Shaping a minibinder against a bacterial lipase

The surface covered here is a patch of helices and loops on a bacterial lipase, and the binder, a 76-residue miniprotein, lays its first helix across it. Every structure and verdict below comes from computation, and none from a measurement of binding.

Target: MGKFIVVLLLSLSANSAIAKECVVLLHGMARSEDSMEKMSKQLKTDGYRVSNYGYPSTSLEIEDIASKHVPQAIADCGNAKVVHFVTHSLGGIVLRKYLSENSIIPLGRVVMLGPPNQGSEVVDALKHVPGFEFINGPAGSQLGTEEDSVPNSLGPVTYPVGIIAGSSTFNPLLSQMLPNPDDGKVSVERTKVAGMTDHVVLPVTHTFMMRNDEVISQVKRFLKTGEFEH

Starting binder: MRKFIEELKKQALYDFLMGFLAAVYYVRKRNKDNGGDGGFSDDDYKELFRIFLILLAIFLIIIKILEDDEKKEKKQ

This is the structural model for those sequences.
């Protein structure tokens, strides 16, 4: 009789104390955590704890963002069973920088939305125009396509990464600086990184892709299964 | 809601500024392609000012639309 009661109480306590899986959201350059709010709400509906973390994207270098802010974003997950990431644009490079020097235990799956994993030709064109760094910060200036740029110096990913690239834009002035297809800020080809698990292209813009229902559906699928729907 | 509309206002400002930087880039490139050093003539400065005014007008229209949408949401 006491053994059955102890087993039942431990079972109920384990169910009550089962840590949720957590998803950390990292916004892009010149944005805030508000840009990821729809994604956050949708992932909470699937039962995830969500760390929708705001970081200063226009005042710090990528290295400082990674070292100072990624640990805080992870800490908001508490004792989560697994920590996943969903990143937009710059946020993917921030995560890759952190993981090049640190471990996350227990790291789950990563989905990157429009990541400049090989840099962006928009940065190459505009970083020498006066005012660019004022608008975009030092991190924005680090996203060029040169071989020693931050994105190109970080090497392959060794963890599960799914990439969603956008193929639509409303900005022909920026799109003309990019190989087609592109999302207005990053070419589809330059979103790719060695070691990625999966890659899908959707007809979405860089600016709004995190709010698109098909993008959100693909994020949920990759977080659950490790692959996109093709 | 109000946070989403504020995010859109920030994005509109960013697009306005980046659009003007792109205009500066293209005028410098045109000058270099024509054998120049990337400097600006008086006509180039006038052209850039006209582009700035057009982009500013588009930006202000977008901000007005977003502010009108925000007022509608506050009444709900």
């Amino acid at each position: 009789m006491g053994k059955f009661i102890v087993v039942l109480l431990l079972s109920l306590s384990a169910n009550s104390a089962i840590a949720k899986e957590c998803v950390v959201l990292l916004h892009g350059m010149a944005r805030s955590e508000d840009s990821m709010e729809k994604m956050s709400k949708q992932l909470k509906t699937d039962g995830y704890r969500v760390s929708n973390y705001g970081y200063p994207s226009t005042s710090l270098e990528i290295e400082d963002i990674a070292s100072k802010h990624v640990p805080q974003a992870i800490a908001d997950c508490g004792n989560a069973k697994v920590v996943h990431f969903v990143t937009h644009s710059l946020g993917g490079i921030v995560l890759r920088k952190y993981l090049s020097e640190n471990s996350i235990i227990p790291l789950g799956r990563v989905v990157m939305l429009g990541p400049p994993n090989q840099g962006s030709e928009v940065v190459d064109a505009l970083k020498h125009v006066p005012g660019f760094e004022f608008i975009n910060g030092p991190a924005g200036s680090q996203l060029g396509t040169e071989e020693d740029s931050v994105p190109n110096s970080l090497g392959p990913v060794t963890y599960p990464v799914g990439i969603i690239a956008g193929s639509s834009t409303f900005n022909p002035l920026l799109s003309q600086m990019l190989p087609n297809p592109d999302d207005g800020k990053v070419s589809v080809e330059r979103t790719k990184v060695a070691g990625m698990t999966d890659h899908v292209v959707l007809p979405v813009t860089h600016t709004f892709m995190m709010r698109n229902d098909e993008v959100i559906s693909q994020v949920k699928r990759f977080l659950k299964t490790g692959e996109f729907e093709h | 809601m109000r946070k989403f509309i504020e995010e859109l206002k920030k994005q509109a400002l960013y697009d306005f500024l980046m659009g003007f930087l792109a205009a500066v880039y293209y005028v410098r490139k045109r000058n270099k392609d024509n054998g120049g050093d990337g400097g600006f003539s008086d006509d180039d400065y006038k052209e850039l000012f006209r582009i700035f005014l057009i982009l500013l007008a588009i930006f202000l229209i977008i901000i007005k639309i977003l502010e009108d949408d925000e007022k509608k949401e506050k009444k709900q």

All substitutions are in the binder. Each trial alters the running best, initially the starting binder, and is compared with it.

Trial 1. Q: Do Lys3→Tyr, Glu7→Asp and Tyr25→Ala make a gain, a loss or a wash? A: A predicted loss. Asp7 keeps the salt bridge to the target's Arg31 but drops the hydrogen bond to Ser32, while Tyr3 still touches Asp34. Ala25 hardly reaches the target's Ala125 and Leu126 and leaves Met177, all of which the tyrosine covered, and neighboring Tyr26 slips off Leu173. Losing that hydrophobic cover is a plausible cause.

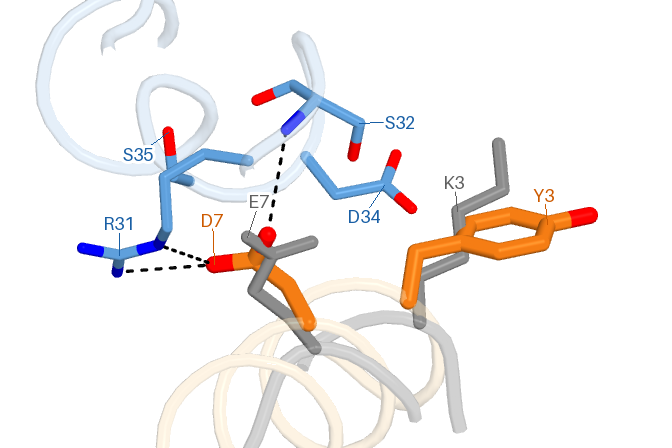
Glu7→Asp and Lys3→Tyr near the target's Arg31 and Asp34, with old side chains gray, new ones orange and target residues blue. Each close-up shows one of several predicted models, with close polar atoms joined by dashes; the discussion ignores those that don't recur across predictions.

Trial 2. Q: Would Met18→Ile with Tyr26→Trp tighten or loosen the grip? A: Loosen it, in the model. Residue 18 trades the target's Phe132 for Ile135 and Leu174. Trp26 keeps the hydrogen bond to the target's Leu173 backbone but loses the packing there and the bond to Gln176. Both side chains remain hydrophobic, so shape may be the difficulty.

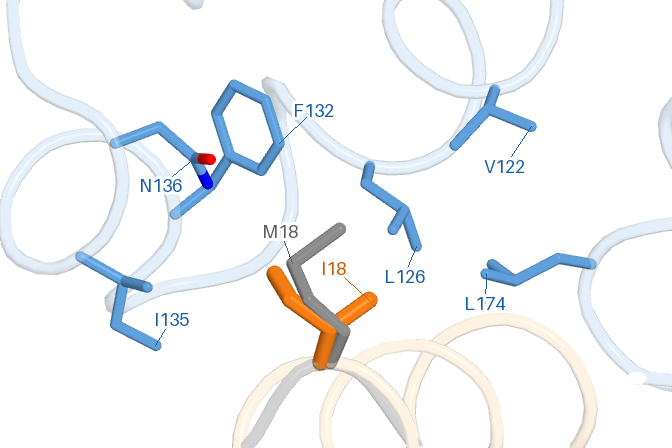
Met18→Ile beside the target's Phe132, Ile135 and Leu174.

Trial 3. Q: Good or bad for binding: Lys3→Gly, Phe4→Arg and Glu7→Ser? A: Bad, by prediction. Phe4 rested against the target's Arg211, whereas Arg4 brings a like charge close to it. Ser7 cannot form the salt bridge to the target's Arg31, and Gly3 only grazes Asp34. The poorer charge pairing probably contributes.

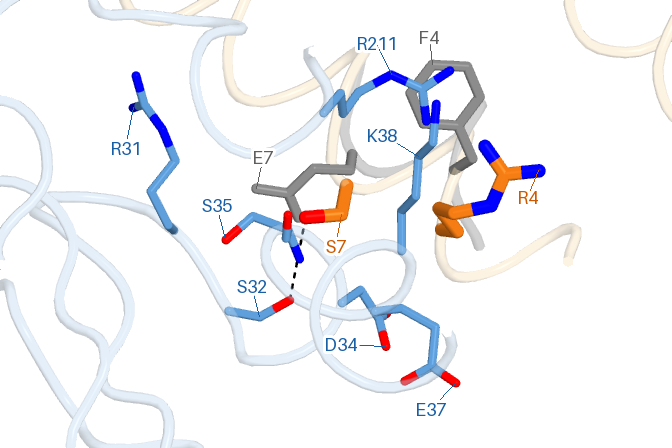
Glu7→Ser and Phe4→Arg with the target's Arg31, Asp34 and Arg211.

Trial 4. Q: With Glu7→His, Tyr14→Phe and Arg28→Thr, would the binder lose grip? A: Yes, its modelled grip loosens. His7 touches the target's Arg31 without a salt bridge, Phe14 lacks the hydroxyl that bonded to Asn136, and Thr28 no longer reaches the His128 backbone. Polar links vanish all along the helix, so no single one can be blamed.

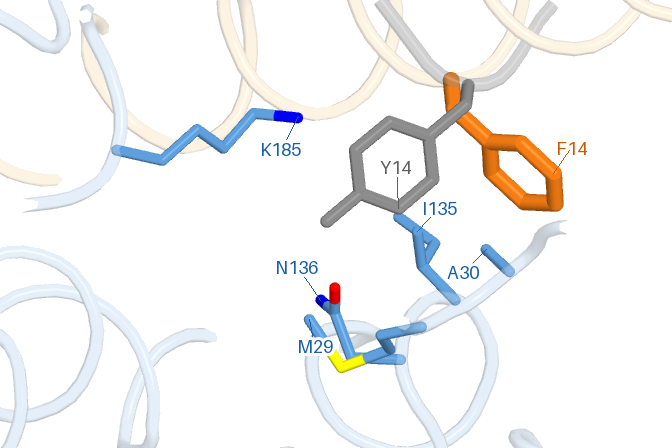
Tyr14→Phe near the target's Ala30, Ile135 and Asn136.

Trial 5. Q: Up, down or flat: how do Phe4→Leu, Leu17→Gln and Gly19→Asn affect binding? A: Up, as computed, and this becomes the running best. Leu4 and Gln17 keep their predecessors' contacts with the target's Arg211 and Ile135. Gly19 scarcely met the target, but Asn19 hydrogen-bonds to its Asn171 and lies against Leu173. That added link may explain the gain, which comes even though the binder's Met18 eases off Phe132.

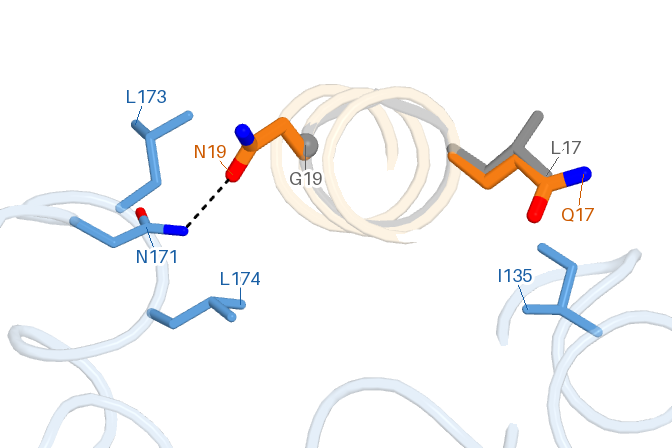
Gly19→Asn and Leu17→Gln with the target's Ile135, Asn171 and Leu173.

Trial 6. Q: Are Lys3→Gly, Val24→Leu and Tyr26→Phe tolerated without loss of affinity? A: Yes, predicted affinity is about unchanged, and the running best stays. Gly3 largely leaves the target's Asp34, and Leu24 meets Val129 as valine did. Phe26 gives up the hydrogen bond to the target's Leu173 backbone but still covers Leu173 and Met177, suggesting that the ring matters more than its hydroxyl.

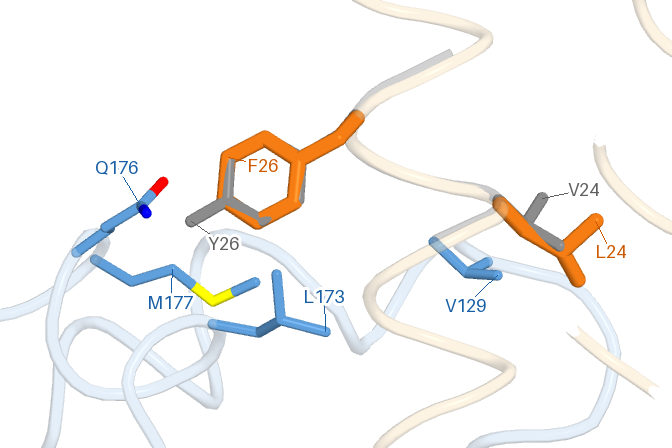
Tyr26→Phe and Val24→Leu by the target's Val129, Leu173 and Met177.

Trial 7. Q: Gain, loss or wash for Lys3→Met, Leu21→Trp and Tyr25→Lys? A: A large predicted loss, with no reliable placement of the binder. Leu21 sat among the target's Leu126, Val129, Gly131, Phe132 and Ile135, where tryptophan may be too bulky. Lys25 would bring a charge to the greasy patch that tyrosine covered. Without a trustworthy pose, both explanations are conjecture.

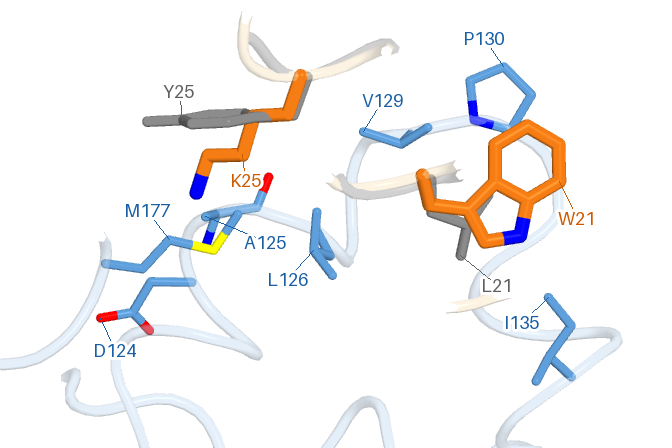
Leu21→Trp and Tyr25→Lys, overlaid on the earlier pose near the target's Leu126, Val129 and Met177.

Trial 8. Q: Do Ala22→Leu and Val24→Ile tighten or loosen the hold? A: They are expected to loosen it. Leu22 reaches the target's Leu173, Leu174 and Met177, which alanine only brushed, and Ile24 stays on Val129. Met18 regains the target's Phe132, but Tyr26 loses Met177 and its bond to Leu173, and Glu7 loses its bond to the Ser32 backbone. The extra bulk may unseat the helix.

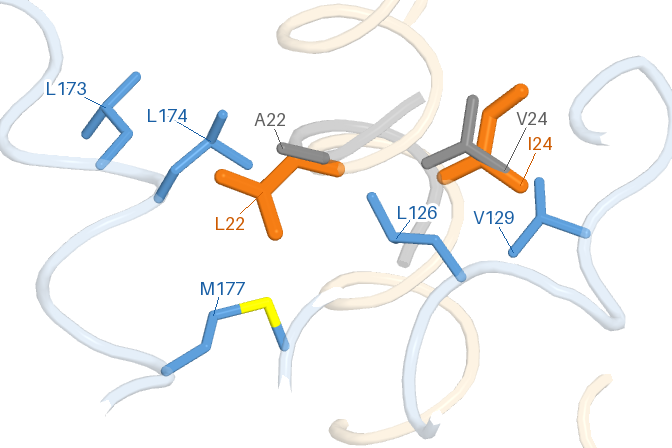
Ala22→Leu and Val24→Ile with the target's Val129, Leu173, Leu174 and Met177.

Trial 9. Q: Are Lys10→Asp, Met18→Lys and Tyr26→Glu good or bad for binding? A: Very bad, by prediction, and the model cannot settle on a pose. Lys10 only skimmed the target's Ser32, but Met18 faced a largely hydrophobic surface and Tyr26 covered Leu173 and Met177. Burying charges at those sites would cost them their water, a likely penalty.

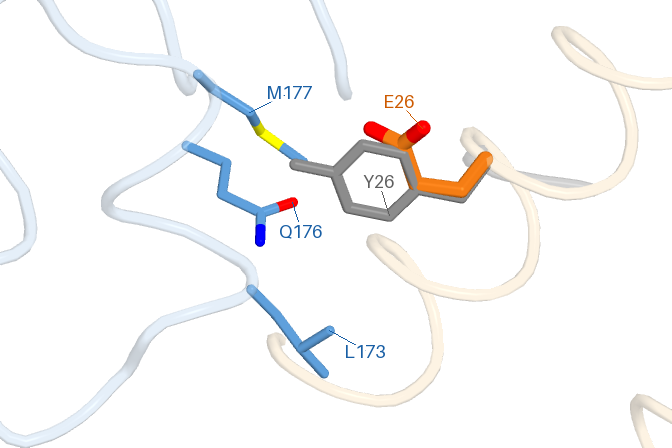
Tyr26→Glu, overlaid on the earlier pose beside the target's Leu173, Gln176 and Met177.

Trial 10. Q: Would a variant with Glu7→Asp, Asp15→Glu and Ala23→His lose grip? A: No, its predicted grip tightens, making it the running best. Glu7 was bonding to the target's Ser32 uncomfortably near Asp34, whereas the shorter Asp7 pairs with Arg31. Glu15 extends to the target's Lys185 and Phe170, and His23 adds contact with Leu173. The binder's Lys3 also gains a salt bridge to the target's Glu37, and Ala22 settles on Leu173. Asp7 appeared in the unsuccessful trial 1 too, so its company evidently matters.

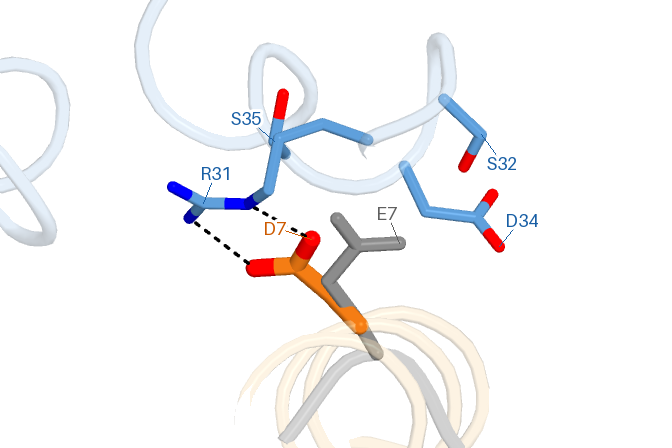
Glu7→Asp among the target's Arg31, Ser32, Asp34 and Ser35.

Trial 11. Q: Does binding go up, down or stay flat with Glu15→Asp, Met18→Asn and Leu21→Phe? A: Far down in the computation, with no dependable pose. Asp15 shortens the side chain that reached the target's Lys185. Asn18 is polar beside the hydrophobic cluster around the target's Phe132, and Phe21 may not fit where leucine nestled, though neither effect is isolated.

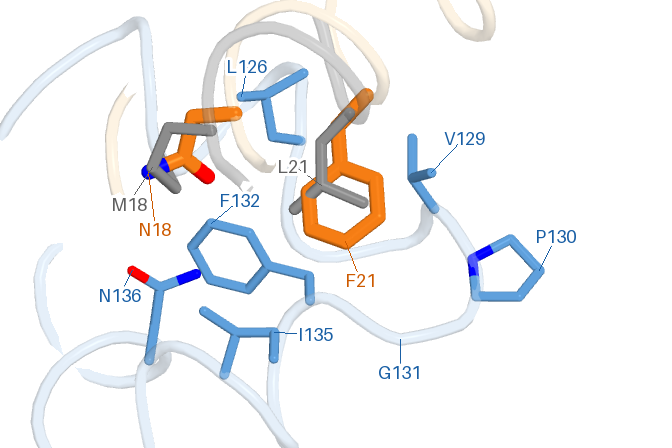
Leu21→Phe and Met18→Asn near the target's Val129, Phe132 and Ile135.

Trial 12. Q: Can Lys3→Tyr, Glu15→Asp and Tyr25→Gln be made without losing affinity? A: No, predicted affinity falls. Tyr3 and Asp15 forfeit the salt bridges to the target's Glu37 and Lys185. Gln25 touches the target's Leu126 and Val129 but abandons Ala125 and Met177. As in trial 1, Tyr26 comes away from the target's Leu173, hinting that the ring at 25 steadies its neighbor.

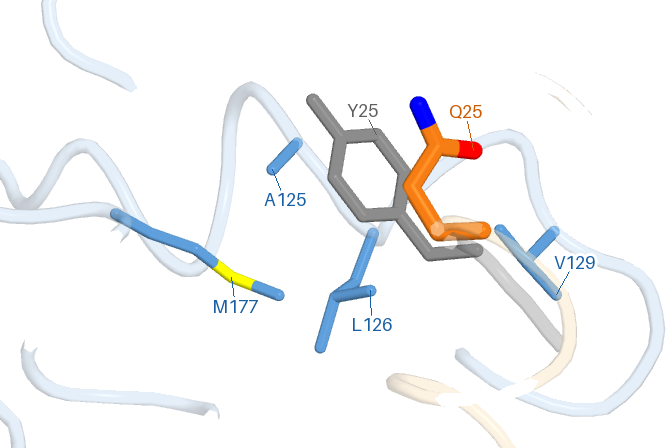
Tyr25→Gln with the target's Ala125, Leu126, Val129 and Met177.

Trial 13. Q: Is Glu15→Asp with Gln17→Asn a gain, a loss or a wash? A: A predicted wash, so the running best stays. Asn17 still touches the target's Ile135, while Asp15 loses Lys185 and Phe170, and Gln11 eases off Arg31. The Lys185 bridge therefore looks dispensable, which points toward the other substitutions in trials 11 and 12.

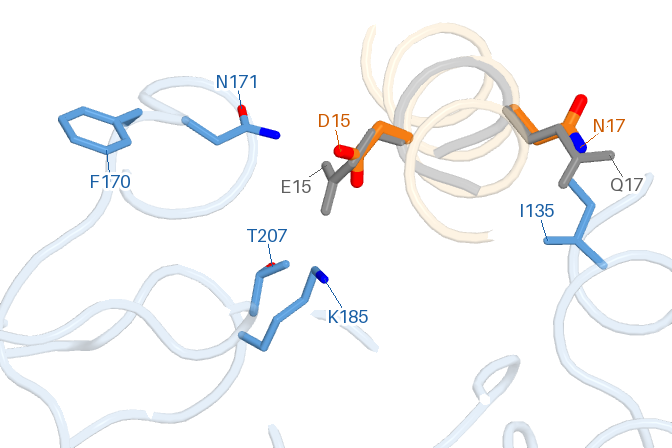
Glu15→Asp and Gln17→Asn near the target's Ile135, Phe170 and Lys185.

Trial 14. Q: Would Glu15→Ala, Met18→Ile and Leu21→Ile tighten or loosen the grip? A: Loosen it greatly, as modelled. Ala15 loses the target's Lys185, but that cost little in trial 13. Ile18 now presses on the target's Leu126 and Phe132, while Ile21 exchanges Phe132 for Leu126. These contacts do not explain so large a drop, though isoleucine's branching near the backbone may suit the helix or the fit poorly.

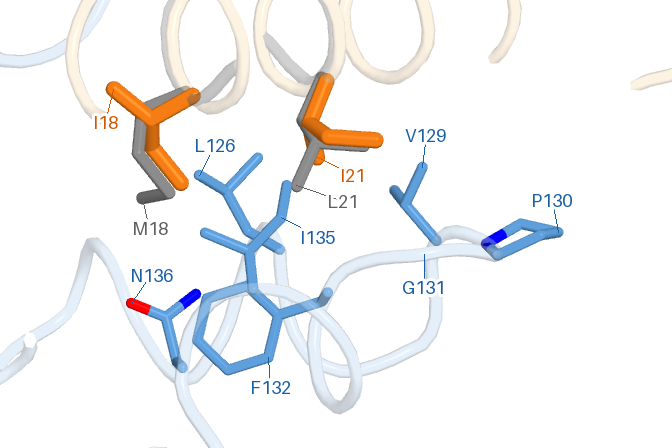
Leu21→Ile and Met18→Ile beside the target's Leu126, Phe132 and Ile135.

Trial 15. Q: Good or bad for binding: Asp7→Glu and Tyr14→Leu? A: Bad, the model says. Glu7 swaps the salt bridge with the target's Arg31 for a hydrogen bond to Ser32 and approaches the like-charged Asp34, while Lys3 loses Glu37. Leu14 keeps only the target's Ala30, surrendering Ile135 and Asn136. Either substitution could account for the decline.

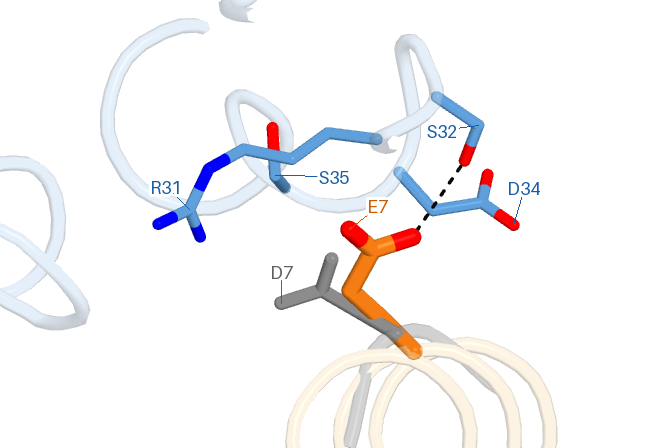
Asp7→Glu with the target's Arg31, Ser32 and Asp34.

Trial 16. Q: If Asp7→Gly and Gln11→Met were made, would the binder lose grip? A: Yes, it is predicted to. Gly7 has no lasting target contact, and Met11 loses glutamine's hydrogen bond to the target's Arg31 and its contact with Thr207. Lys3 and Leu8 also let go of the target's Glu37 and Phe208, suggesting that polar links to Arg31 anchor this end of the helix.

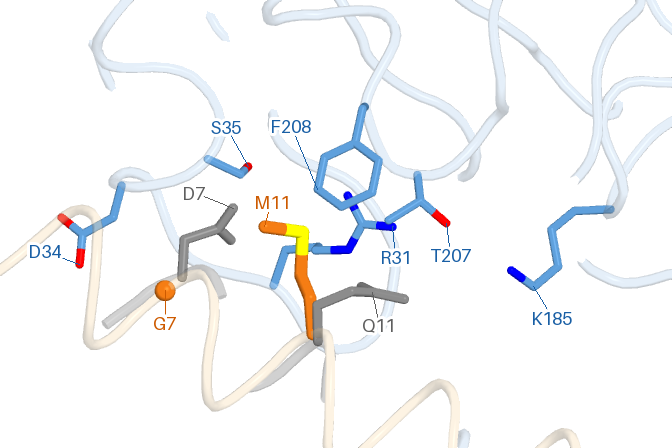
Gln11→Met and Asp7→Gly near the target's Arg31, Thr207 and Phe208.

Trial 17. Q: Up, down or flat for Tyr14→Phe, Gln17→Glu and Tyr25→Phe? A: Down, by prediction. Each new side chain packs where the old one did, but Phe14 cannot hydrogen-bond to the target's Asn136. That loss would fit trials 4 and 15, although the charge of Glu17 beside the target's Ile135 could also hurt.

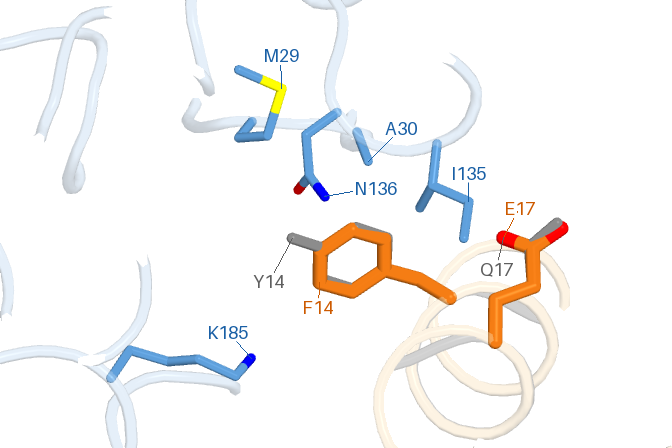
Tyr14→Phe and Gln17→Glu by the target's Ala30, Ile135 and Asn136.

Trial 18. Q: Are Glu6→Arg and Asp69→Leu tolerated without loss of affinity? A: Yes, predicted affinity even improves, and both are carried forward. Glu6 held a like charge near the target's Asp34, and Arg6 replaces it with a salt bridge. Lys10 also gains a hydrogen bond to the target's Arg31 backbone. Residue 69, on the second helix, has no stable target contact before or after, so the charge reversal is the likelier cause.

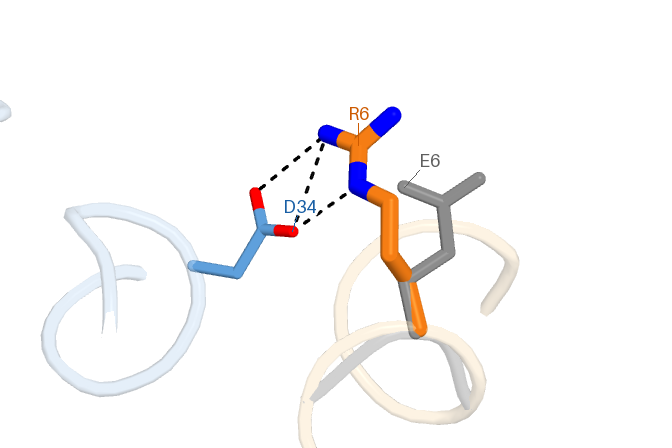
Glu6→Arg beside the target's Asp34.

The best design overall comes from trial 18 and combines the substitutions of trials 5, 10 and 18. Its interface is modelled with confidence, and its predicted binding is far better than the starting binder's.

Final binder: MRKLIRDLKKQALYEFQMNFLAHVYYVRKRNKDNGGDGGFSDDDYKELFRIFLILLAIFLIIIKILEDLEKKEKKQ

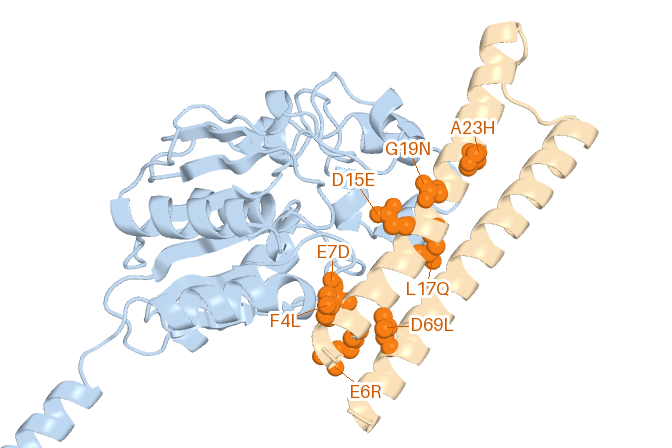
The whole final complex, with the target pale blue, the binder pale orange and side chains that differ from the start as orange spheres.

Most substitutions came in groups, so the lessons are inferences. Near the start of the binder's helix, the predictions favor matched charges: Arg6 for the target's Asp34, and Asp7, supported by Gln11, for its Arg31. In the middle they favor Tyr14 and Asn19, which hydrogen-bond to the target's Asn136 and Asn171. For the target's hydrophobic surface they favor Met18, Leu21, a small residue at 22, Tyr25 and a tyrosine or phenylalanine at 26. Positions 3, 15, 17 and 24 appear more forgiving. The predictions argue against a positive charge facing the target's Arg211, charges at binder positions 18, 25 or 26, and swapping Leu21 for an aromatic residue or isoleucine.